# Minibinder substitutions against a Lamiales CCCH zinc finger protein

The target was a CCCH zinc finger protein from Lamiales, possibly a single domain of it.

Target sequence: MLLQMNGNKEFDVPSLTLKESSGLELTHDDFHDLLDEALYESDDFRMYGYKVTRCPRRYRHNWMSCPFMHFGEKARRRDPRLYNYVGILCPDHKDGMCLRGDSCVFAHGAFEHWLHPDKYRTRMCNARAFCSRRVCFFAHSVQELRQETCYPWY

Starting binder: MSLKERFKKIIKYAEKNEIKDPIGKKILNILKRKVEKYSDEELKKIEDTLEHLRIFLRIFVPGLPQ

Folding the sequences together gives this model.
Amino acid sequence: MLLQMNGNKEFDVPSLTLKESSGLELTHDDFHDLLDEALYESDDFRMYGYKVTRCPRRYRHNWMSCPFMHFGEKARRRDPRLYNYVGILCPDHKDGMCLRGDSCVFAHGAFEHWLHPDKYRTRMCNARAFCSRRVCFFAHSVQELRQETCYPWY
Amino acid sequence: MSLKERFKKIIKYAEKNEIKDPIGKKILNILKRKVEKYSDEELKKIEDTLEHLRIFLRIFVPGLPQ
Repeated sequence: MLLQMNGNKEFDVPSLTLKESSGLELTHDDFHDLLDEALYESDDFRMYGYKVTRCPRRYRHNWMSCPFMHFGEKARRRDPRLYNYVGILCPDHKDGMCLRGDSCVFAHGAFEHWLHPDKYRTRMCNARAFCSRRVCFFAHSVQELRQETCYPWY
Repeated sequence: MSLKERFKKIIKYAEKNEIKDPIGKKILNILKRKVEKYSDEELKKIEDTLEHLRIFLRIFVPGLPQ
């Protein structure tokens, strides 16, 4: 996976350094940037944090390049641990709207659907090693494949 | 309660939950090192960083205390 984040200029803002003589410490802003980059590598972040966790940034930035949730953003995901919805795409979620709102038991949009713990990386990615997606829903090796959850209510 | 004491409690809670995700483990270790190494005065200077680490750690440890 590429280490470059969407809009890297927004994550590379120079900042005051908080260092010790050992040279092992990162600056405040370097810390934040490195944590964001590391989070993208985490399956748990993708399933439970991506566009779910409220953005901790206090400065203006490009929301489309940010992995965190901003109120009013269309890309917002409901937390699959707190909202009782399943990894099945909602048939009634047209034009970004579903009359059941946040109480709906079906996933709203591709990110709620494919990043759901029941669906995430249950399919192989066609691009395999050449995938350039920052947040890819699919497995890039057999070792990454996860077992799909079957729902008993057919 | 001091900032150091607050984060020691958060770390203890997270350790009980046996984080399995490698990134979550890294975040916990960074938090532990900062809290053990720095004084309360020094921790106050990086309080925003500590809070961000807590917010991220909660992704891996449901129910992590505030």

All structures and outcomes here were computed, and none was measured experimentally.

## Trial 1: Lys44Glu, Thr49Ser, Phe56Lys

Relative to the starting binder, the first parent sequence, Lys44Glu with Thr49Ser and Phe56Lys was predicted to bind worse. All three lay in binder helix 3, but only Phe56 had steady contacts, with target Leu35, Pro56 and Phe68. The variant could not be placed reliably. Losing the ring may have mattered, though no substitution was isolated.

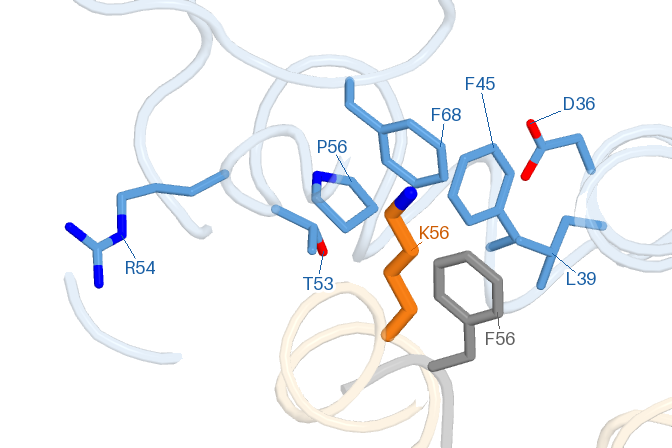
Phe56Lys overlaid on the parent pose near target Leu39, Pro56 and Phe68, with the old side chain gray, the new one orange and target residues blue. Only one of the repeated predictions is pictured each time, with dashes for its possible hydrogen bonds; the text goes by what most predictions agree on, which may be fewer bonds.

## Trial 2: Lys45Arg, Leu53Lys

The predicted affinity of the Lys45Arg, Leu53Lys variant came out behind the parent sequence. Neither helix 3 residue had touched the target consistently, so the old contacts did not explain why the variant lacked a dependable pose.

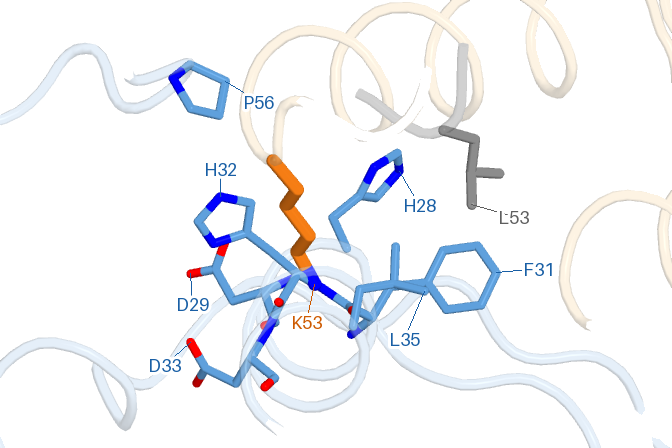
Leu53Lys overlaid on the parent pose near target Phe31, His32 and Leu35.

## Trial 3: Arg33Trp, Leu53Ala

Arg33Trp with Leu53Ala was computed to be favorable for binding and became the parent sequence. Neither original residue had a steady contact. Now Trp33, in binder helix 2, rested on target Leu24, and Ala53 met target Phe31 and Leu35.

The binder shifted, bringing its Ile27 against target Leu35 and Ala38 and its Thr49 against target His32. Binder Asp21 lost its hydrogen bond to target Ser42, and binder Phe56 left target Pro56 and Phe68. Alanine's small methyl group may have let the helices fit more closely.

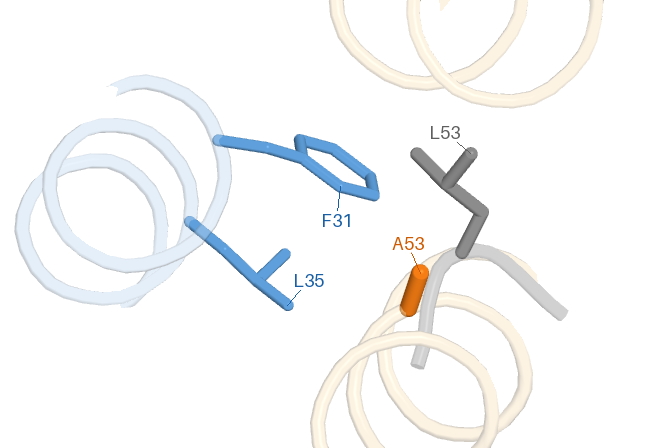
Leu53Ala with target Phe31 and Leu35.

## Trial 4: Trp33Arg, Ile46Gly

Trp33Arg with Ile46Gly was a predicted setback against the parent sequence. Trp33 had touched target Leu24, and Ile46 in helix 3 had touched target His28. No trustworthy pose emerged. Glycine offers no side chain for packing and tends to destabilize helices, which may have contributed.

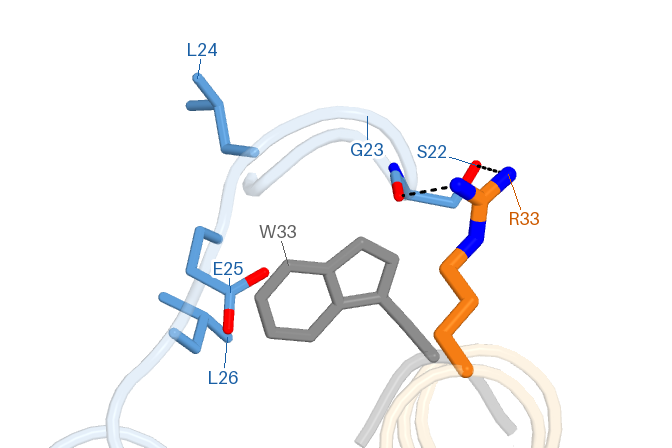
Trp33Arg near target Leu24, Glu25 and Leu26.

## Trial 5: Ala53Leu, Phe60Tyr

Relative to the parent sequence, Ala53Leu with Phe60Tyr was expected to bind far worse. The pair added bulk where Ala53 met target Phe31 and Leu35, and a hydroxyl where Phe60, also in helix 3, met target Asp44. With the variant's placement uncertain, their effects could not be separated.

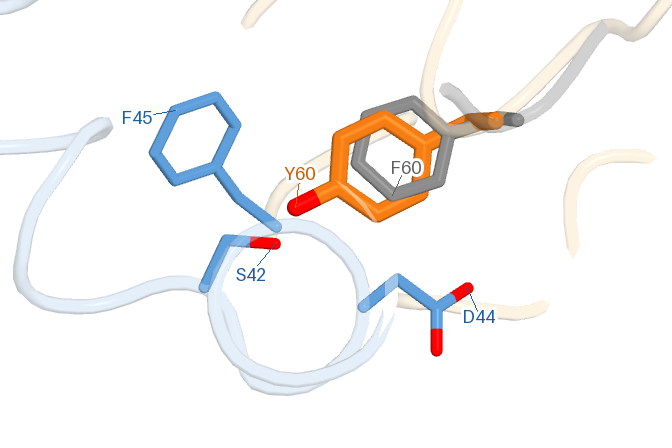
Phe60Tyr overlaid on the parent pose near target Ser42, Asp44 and Phe45.

## Trial 6: Trp33Lys, Phe56Gln

The modelled affinity of the Trp33Lys, Phe56Gln variant fell far behind the parent sequence. Trp33 had covered target Leu24, while Phe56 had nestled among target Leu35, Ala38, Leu39, Ser42 and Phe45. No reliable complex was found, perhaps because two polar side chains could not replace that largely hydrophobic packing in this background.

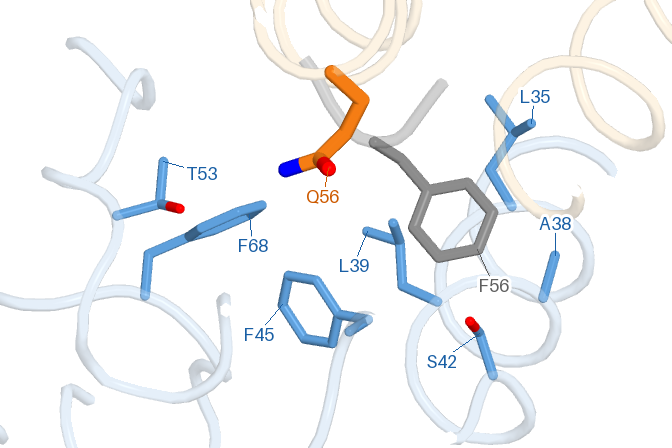
Phe56Gln near target Leu35, Leu39 and Phe45.

## Trial 7: Asp21Tyr, Ile46Ala, Asp48Glu

Asp21Tyr, Ile46Ala and Asp48Glu together were predicted to be strongly unfavorable compared with the parent sequence. Asp21, in a binder loop, had only grazed target Ser42. In helix 3, Ile46 had leaned on target His28 and Asp48 had formed a salt bridge with target Arg58. Alanine shortens a side chain's reach, and glutamate moves the charge outward. Either could have hurt, but the variant gave no firm pose to examine.

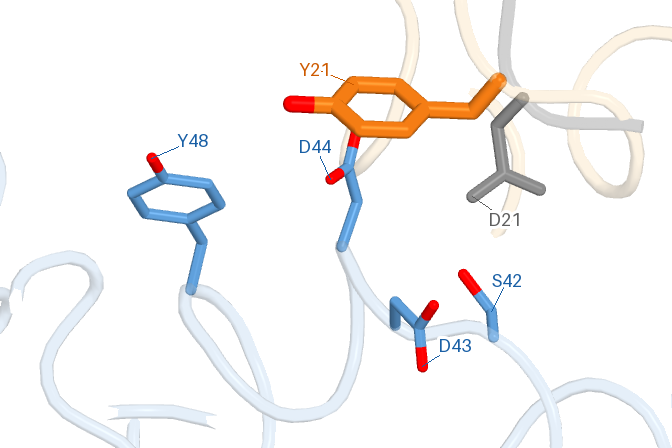
Asp21Tyr overlaid on the parent pose near target Ser42, Asp43 and Asp44.

## Trial 8: Asp48Glu, Phe56Gln

Asp48Glu with Phe56Gln was likely a large setback from the parent sequence, by prediction. It lengthened the acid paired with target Arg58 and removed the ring lying among target Leu35, Leu39 and Phe45. Placement was again unresolved. Both substitutions had appeared in earlier losses, but neither alone.

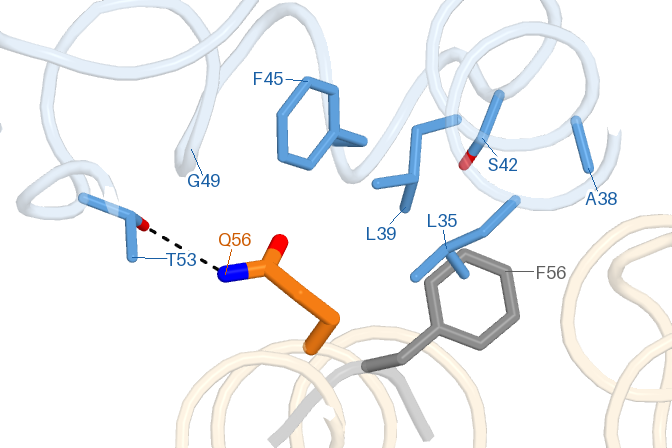
Phe56Gln near target Leu35, Ala38 and Phe45.

## Trial 9: Ile23Glu, Phe56Leu

Relative to the parent sequence, Ile23Glu with Phe56Leu was modelled as binding worse, and its pose was uncertain. Ile23, in helix 2, had contacted target Ala38, Glu41 and Ser42, so glutamate there may have met charge repulsion. Leucine kept position 56 hydrophobic but offered less surface to the patch around target Leu35 and Phe45.

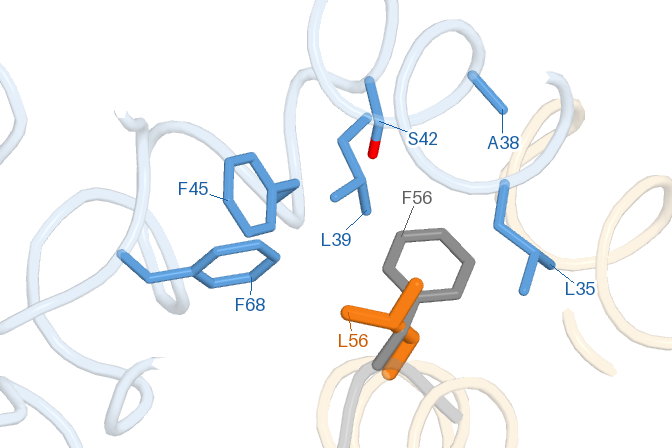
Phe56Leu near target Leu35, Leu39 and Phe45.

## Trial 10: Ile30Val, Lys34Asn, Thr49Val

The computed affinity of the Ile30Val, Lys34Asn, Thr49Val variant came out far behind the parent sequence. All three original residues had touched target Phe31. Ile30 also met target Leu34, Thr49 met target His32, and Lys34 hydrogen-bonded to the target Leu26 backbone. Shortening two helix 2 side chains and removing a hydroxyl may have loosened this cluster, although no credible pose was available to confirm it.

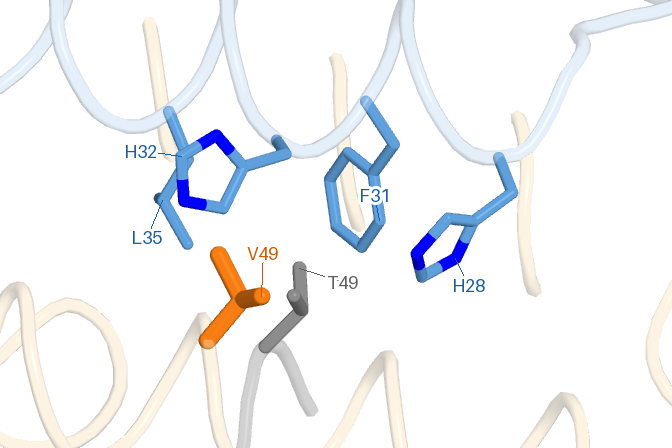
Thr49Val overlaid on the parent pose near target His28, Phe31 and His32.

## Trial 11: Ala53Leu

Ala53Leu alone was predicted to be unfavorable compared with the parent sequence. Alanine had touched target Phe31 and Leu35, whereas leucine reached only Phe31. The binder moved, gaining hydrogen bonds from its Asp21 to target Ser42 and its His52 to target His32. However, binder Ile27, Lys34 and Thr49 pulled away from target Ala38, Phe31 and His32, respectively. This isolated a preference for alanine, plausibly because the larger side chain prevented a snug fit.

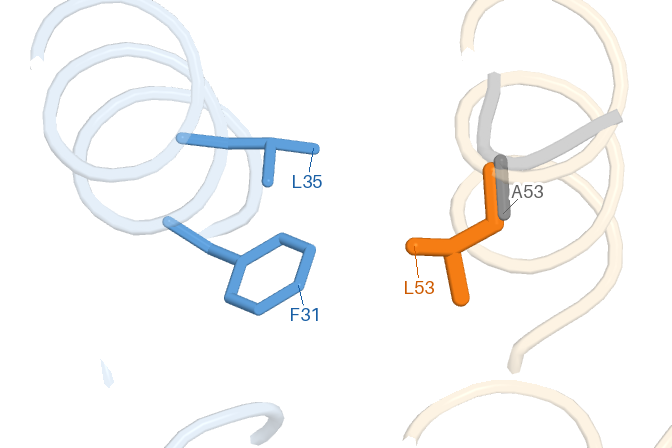
Ala53Leu with target Phe31 and Leu35, the old binder overlaid on the new pose.

## Trial 12: Ala53Phe, Ile59Met

Ala53Phe with Ile59Met was a large predicted setback against the parent sequence. Ile59, in helix 3, had sat against target Asp44, Phe45 and Tyr48, with a backbone hydrogen bond to target Arg81. The variant found no convincing placement. Crowding at position 53 would fit the previous trial, though the more flexible methionine could also have contributed.

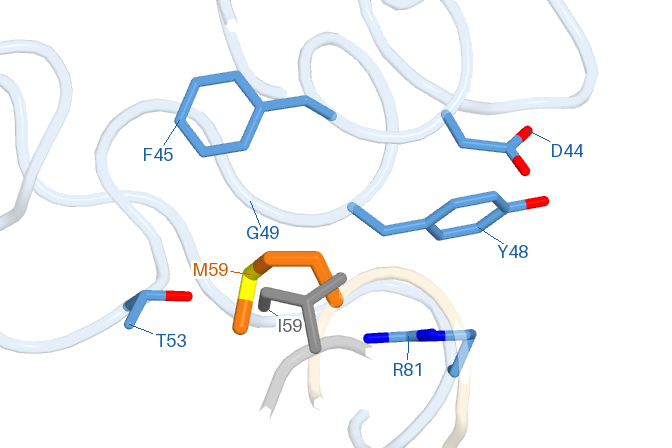
Ile59Met near target Phe45, Tyr48 and Arg81.

## Trial 13: Trp33Lys, Lys34Gln

Relative to the parent sequence, Trp33Lys with Lys34Gln was predicted to bind better, and it was carried forward. Position 33 lost its contact with target Leu24. Gln34 still touched target Leu26 but lacked lysine's backbone hydrogen bond there and its contact with target Phe31.

These local losses did not explain the gain, which may have come from a shift in pose. Binder Lys26 formed a salt bridge with target Glu37 and binder Asp21 regained its bond to target Ser42, although binder Ile27 left target Leu35 and Ala38.

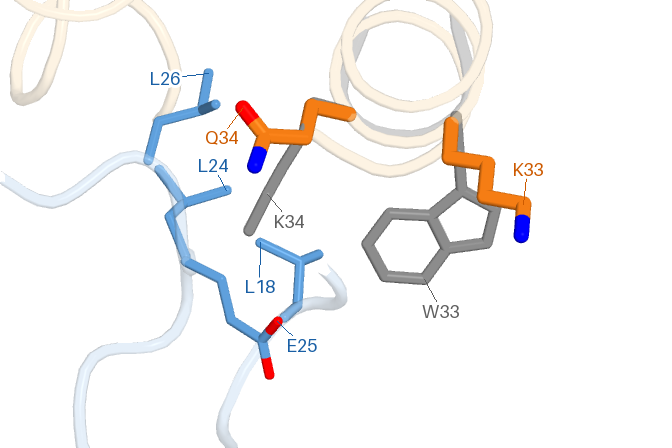
Lys34Gln and Trp33Lys near target Leu24 and Leu26, the old binder overlaid on the new pose.

## Trial 14: Gln34Phe, His52Arg, Phe56Gln

The predicted affinity of the Gln34Phe, His52Arg, Phe56Gln variant came out ahead, making it the parent sequence. Where Gln34 had met only target Leu26, Phe34 spread across target Leu16, Thr17, Leu18, His28 and Phe31, a largely hydrophobic surface suited to a ring.

In helix 3, His52 had touched target Phe31 and Pro56, hydrogen-bonding to the latter's backbone. Arg52 stayed against Pro56 and formed a salt bridge with target Asp36, despite the nearby positive charge of target Arg57. Phe56 had lain against target Phe31, Leu34, Leu35 and Phe45, while Gln56 bonded to the Leu35 backbone and touched target Leu39 and Phe68.

The pose shifted and the salt bridge to target Glu37 disappeared. Gln56 had accompanied two earlier losses, so its effect appeared to depend on the surrounding residues.

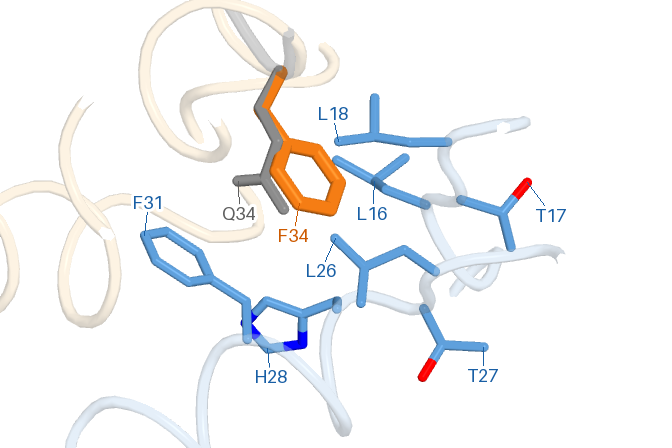
Gln34Phe with target Leu16, Leu18 and Phe31, the old binder overlaid on the new pose.

## Trial 15: Phe34Gln

Phe34Gln was computed to be strongly unfavorable compared with the parent sequence. Without the ring against target Leu16, Leu18 and Phe31, the binder had no well-defined position. Glutamine had served here in trial 13, so the reliance on phenylalanine seemed tied to the arrangement containing Arg52 and Gln56.

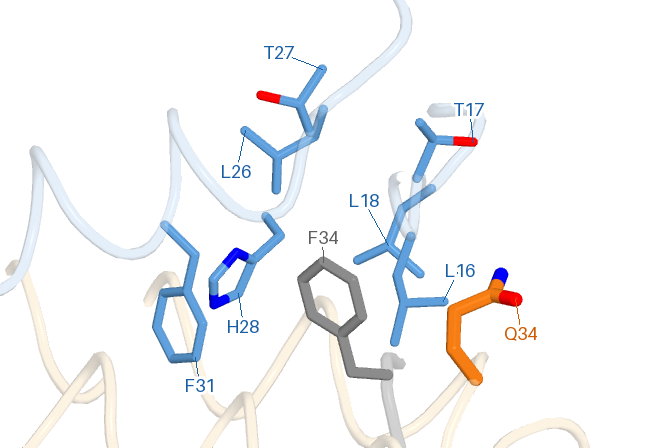
Phe34Gln overlaid on the parent pose near target Leu16, Leu18 and Phe31.

## Trial 16: Ile30Leu, Ala53Lys, Pro62Ile

Ile30Leu, Ala53Lys and Pro62Ile together were expected to be a large setback from the parent sequence. Ile30 had met target Leu26 and Phe31, Ala53 target Phe31 and Leu35, and the loop residue Pro62 target Arg81. The variant could not be positioned reliably. A long, charged lysine in alanine's hydrophobic site was a plausible but unisolated cause.

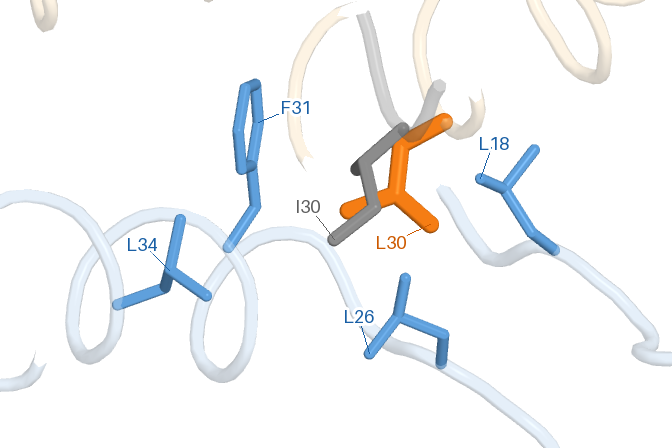
Ile30Leu overlaid on the parent pose near target Leu26, Phe31 and Leu34.

## Trial 17: Gln56Lys

Relative to the parent sequence, Gln56Lys was predicted to bind far better, and it was kept. Lysine gave up glutamine's bond to the target Leu35 backbone but still lay against target Leu35, Leu39 and Phe68. It added a salt bridge to target Asp36 and a hydrogen bond to target His32. Its hydrocarbon stem and charged tip probably suited this hydrophobic patch with an acidic edge.

Binder Arg52 now paired with target Asp29, while binder helix 2 lost some contact with target Leu26 and Leu34. Lys56 had been part of a loss in trial 1, but with different companion substitutions and a different background.

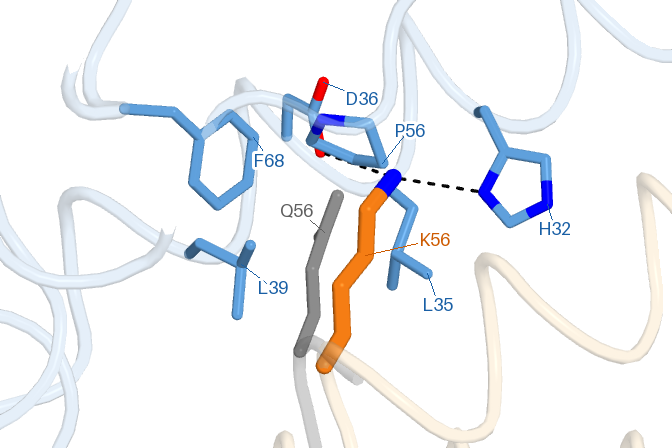
Gln56Lys with target His32, Leu35, Asp36, Leu39 and Phe68.

## Trial 18: Ile27Tyr, Phe34Leu

The modelled affinity of the Ile27Tyr, Phe34Leu variant came out far behind the parent sequence. In helix 2, Tyr27 kept isoleucine's contact with target Leu35, bonded to its backbone and reached target Leu39. Leu34, however, made no lasting contact where Phe34 had touched target Leu16. The binder shifted, and its Asp48 no longer rested against target Arg58. Losing the ring would fit trial 15, though tyrosine's bulk may also have displaced the binder.

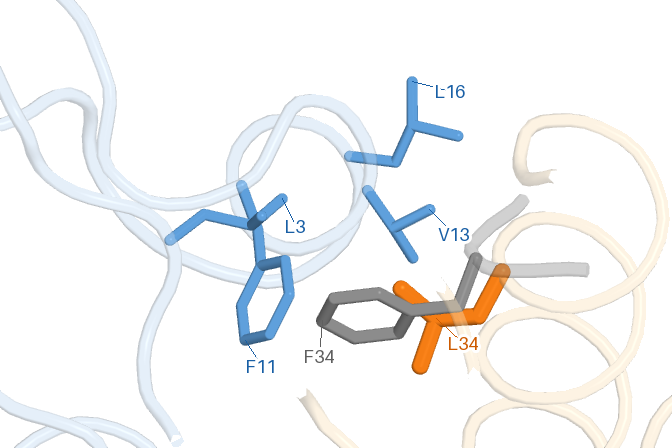
Phe34Leu near target Phe11, Val13 and Leu16.

## The final design

The best design came from trial 17 and differed from the start by Arg33Lys, Lys34Phe, His52Arg, Leu53Ala and Phe56Lys. It was predicted to bind far better than the starting binder, with a confidently modelled interface.

Final binder: MSLKERFKKIIKYAEKNEIKDPIGKKILNILKKFVEKYSDEELKKIEDTLERARIKLRIFVPGLPQ

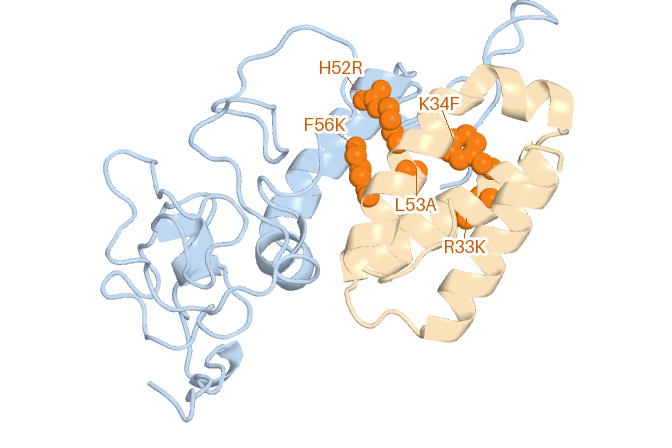
The final complex, with the target pale blue, the binder pale orange and side chains differing from the start as orange spheres.

## What the predictions favored for this target

Single substitutions gave the firmest guidance on binder positions. The predictions favored lysine over glutamine at 56, crossing target Leu35, Leu39 and Phe68 to reach Asp36. They preferred phenylalanine to glutamine at 34, near target Leu16, and small alanine to leucine at 53. The results at 34 and 56 appeared to depend on the rest of the interface.

The other preferences rested on the final model and on combined substitutions. Hydrophobic binder residues Ile23, Ile27 and Ile30 followed the target helix from Leu39 to Phe31, while Ile59 and Phe60 covered the area around target Asp44, Phe45 and Tyr48. Binder Ile46 and Thr49 met target His28, and Pro62 met target Arg81. Binder Arg52 and Asp48 supplied opposite charges for target Asp29 and Arg58, and binder Asp21 hydrogen-bonded to target Ser42.

The predictions argued against enlarging position 53 or removing the ring at 34 once Arg52 was in place. More tentatively, they discouraged trimming Ile30 or Ile46, lengthening Asp48 and placing an acid at 23.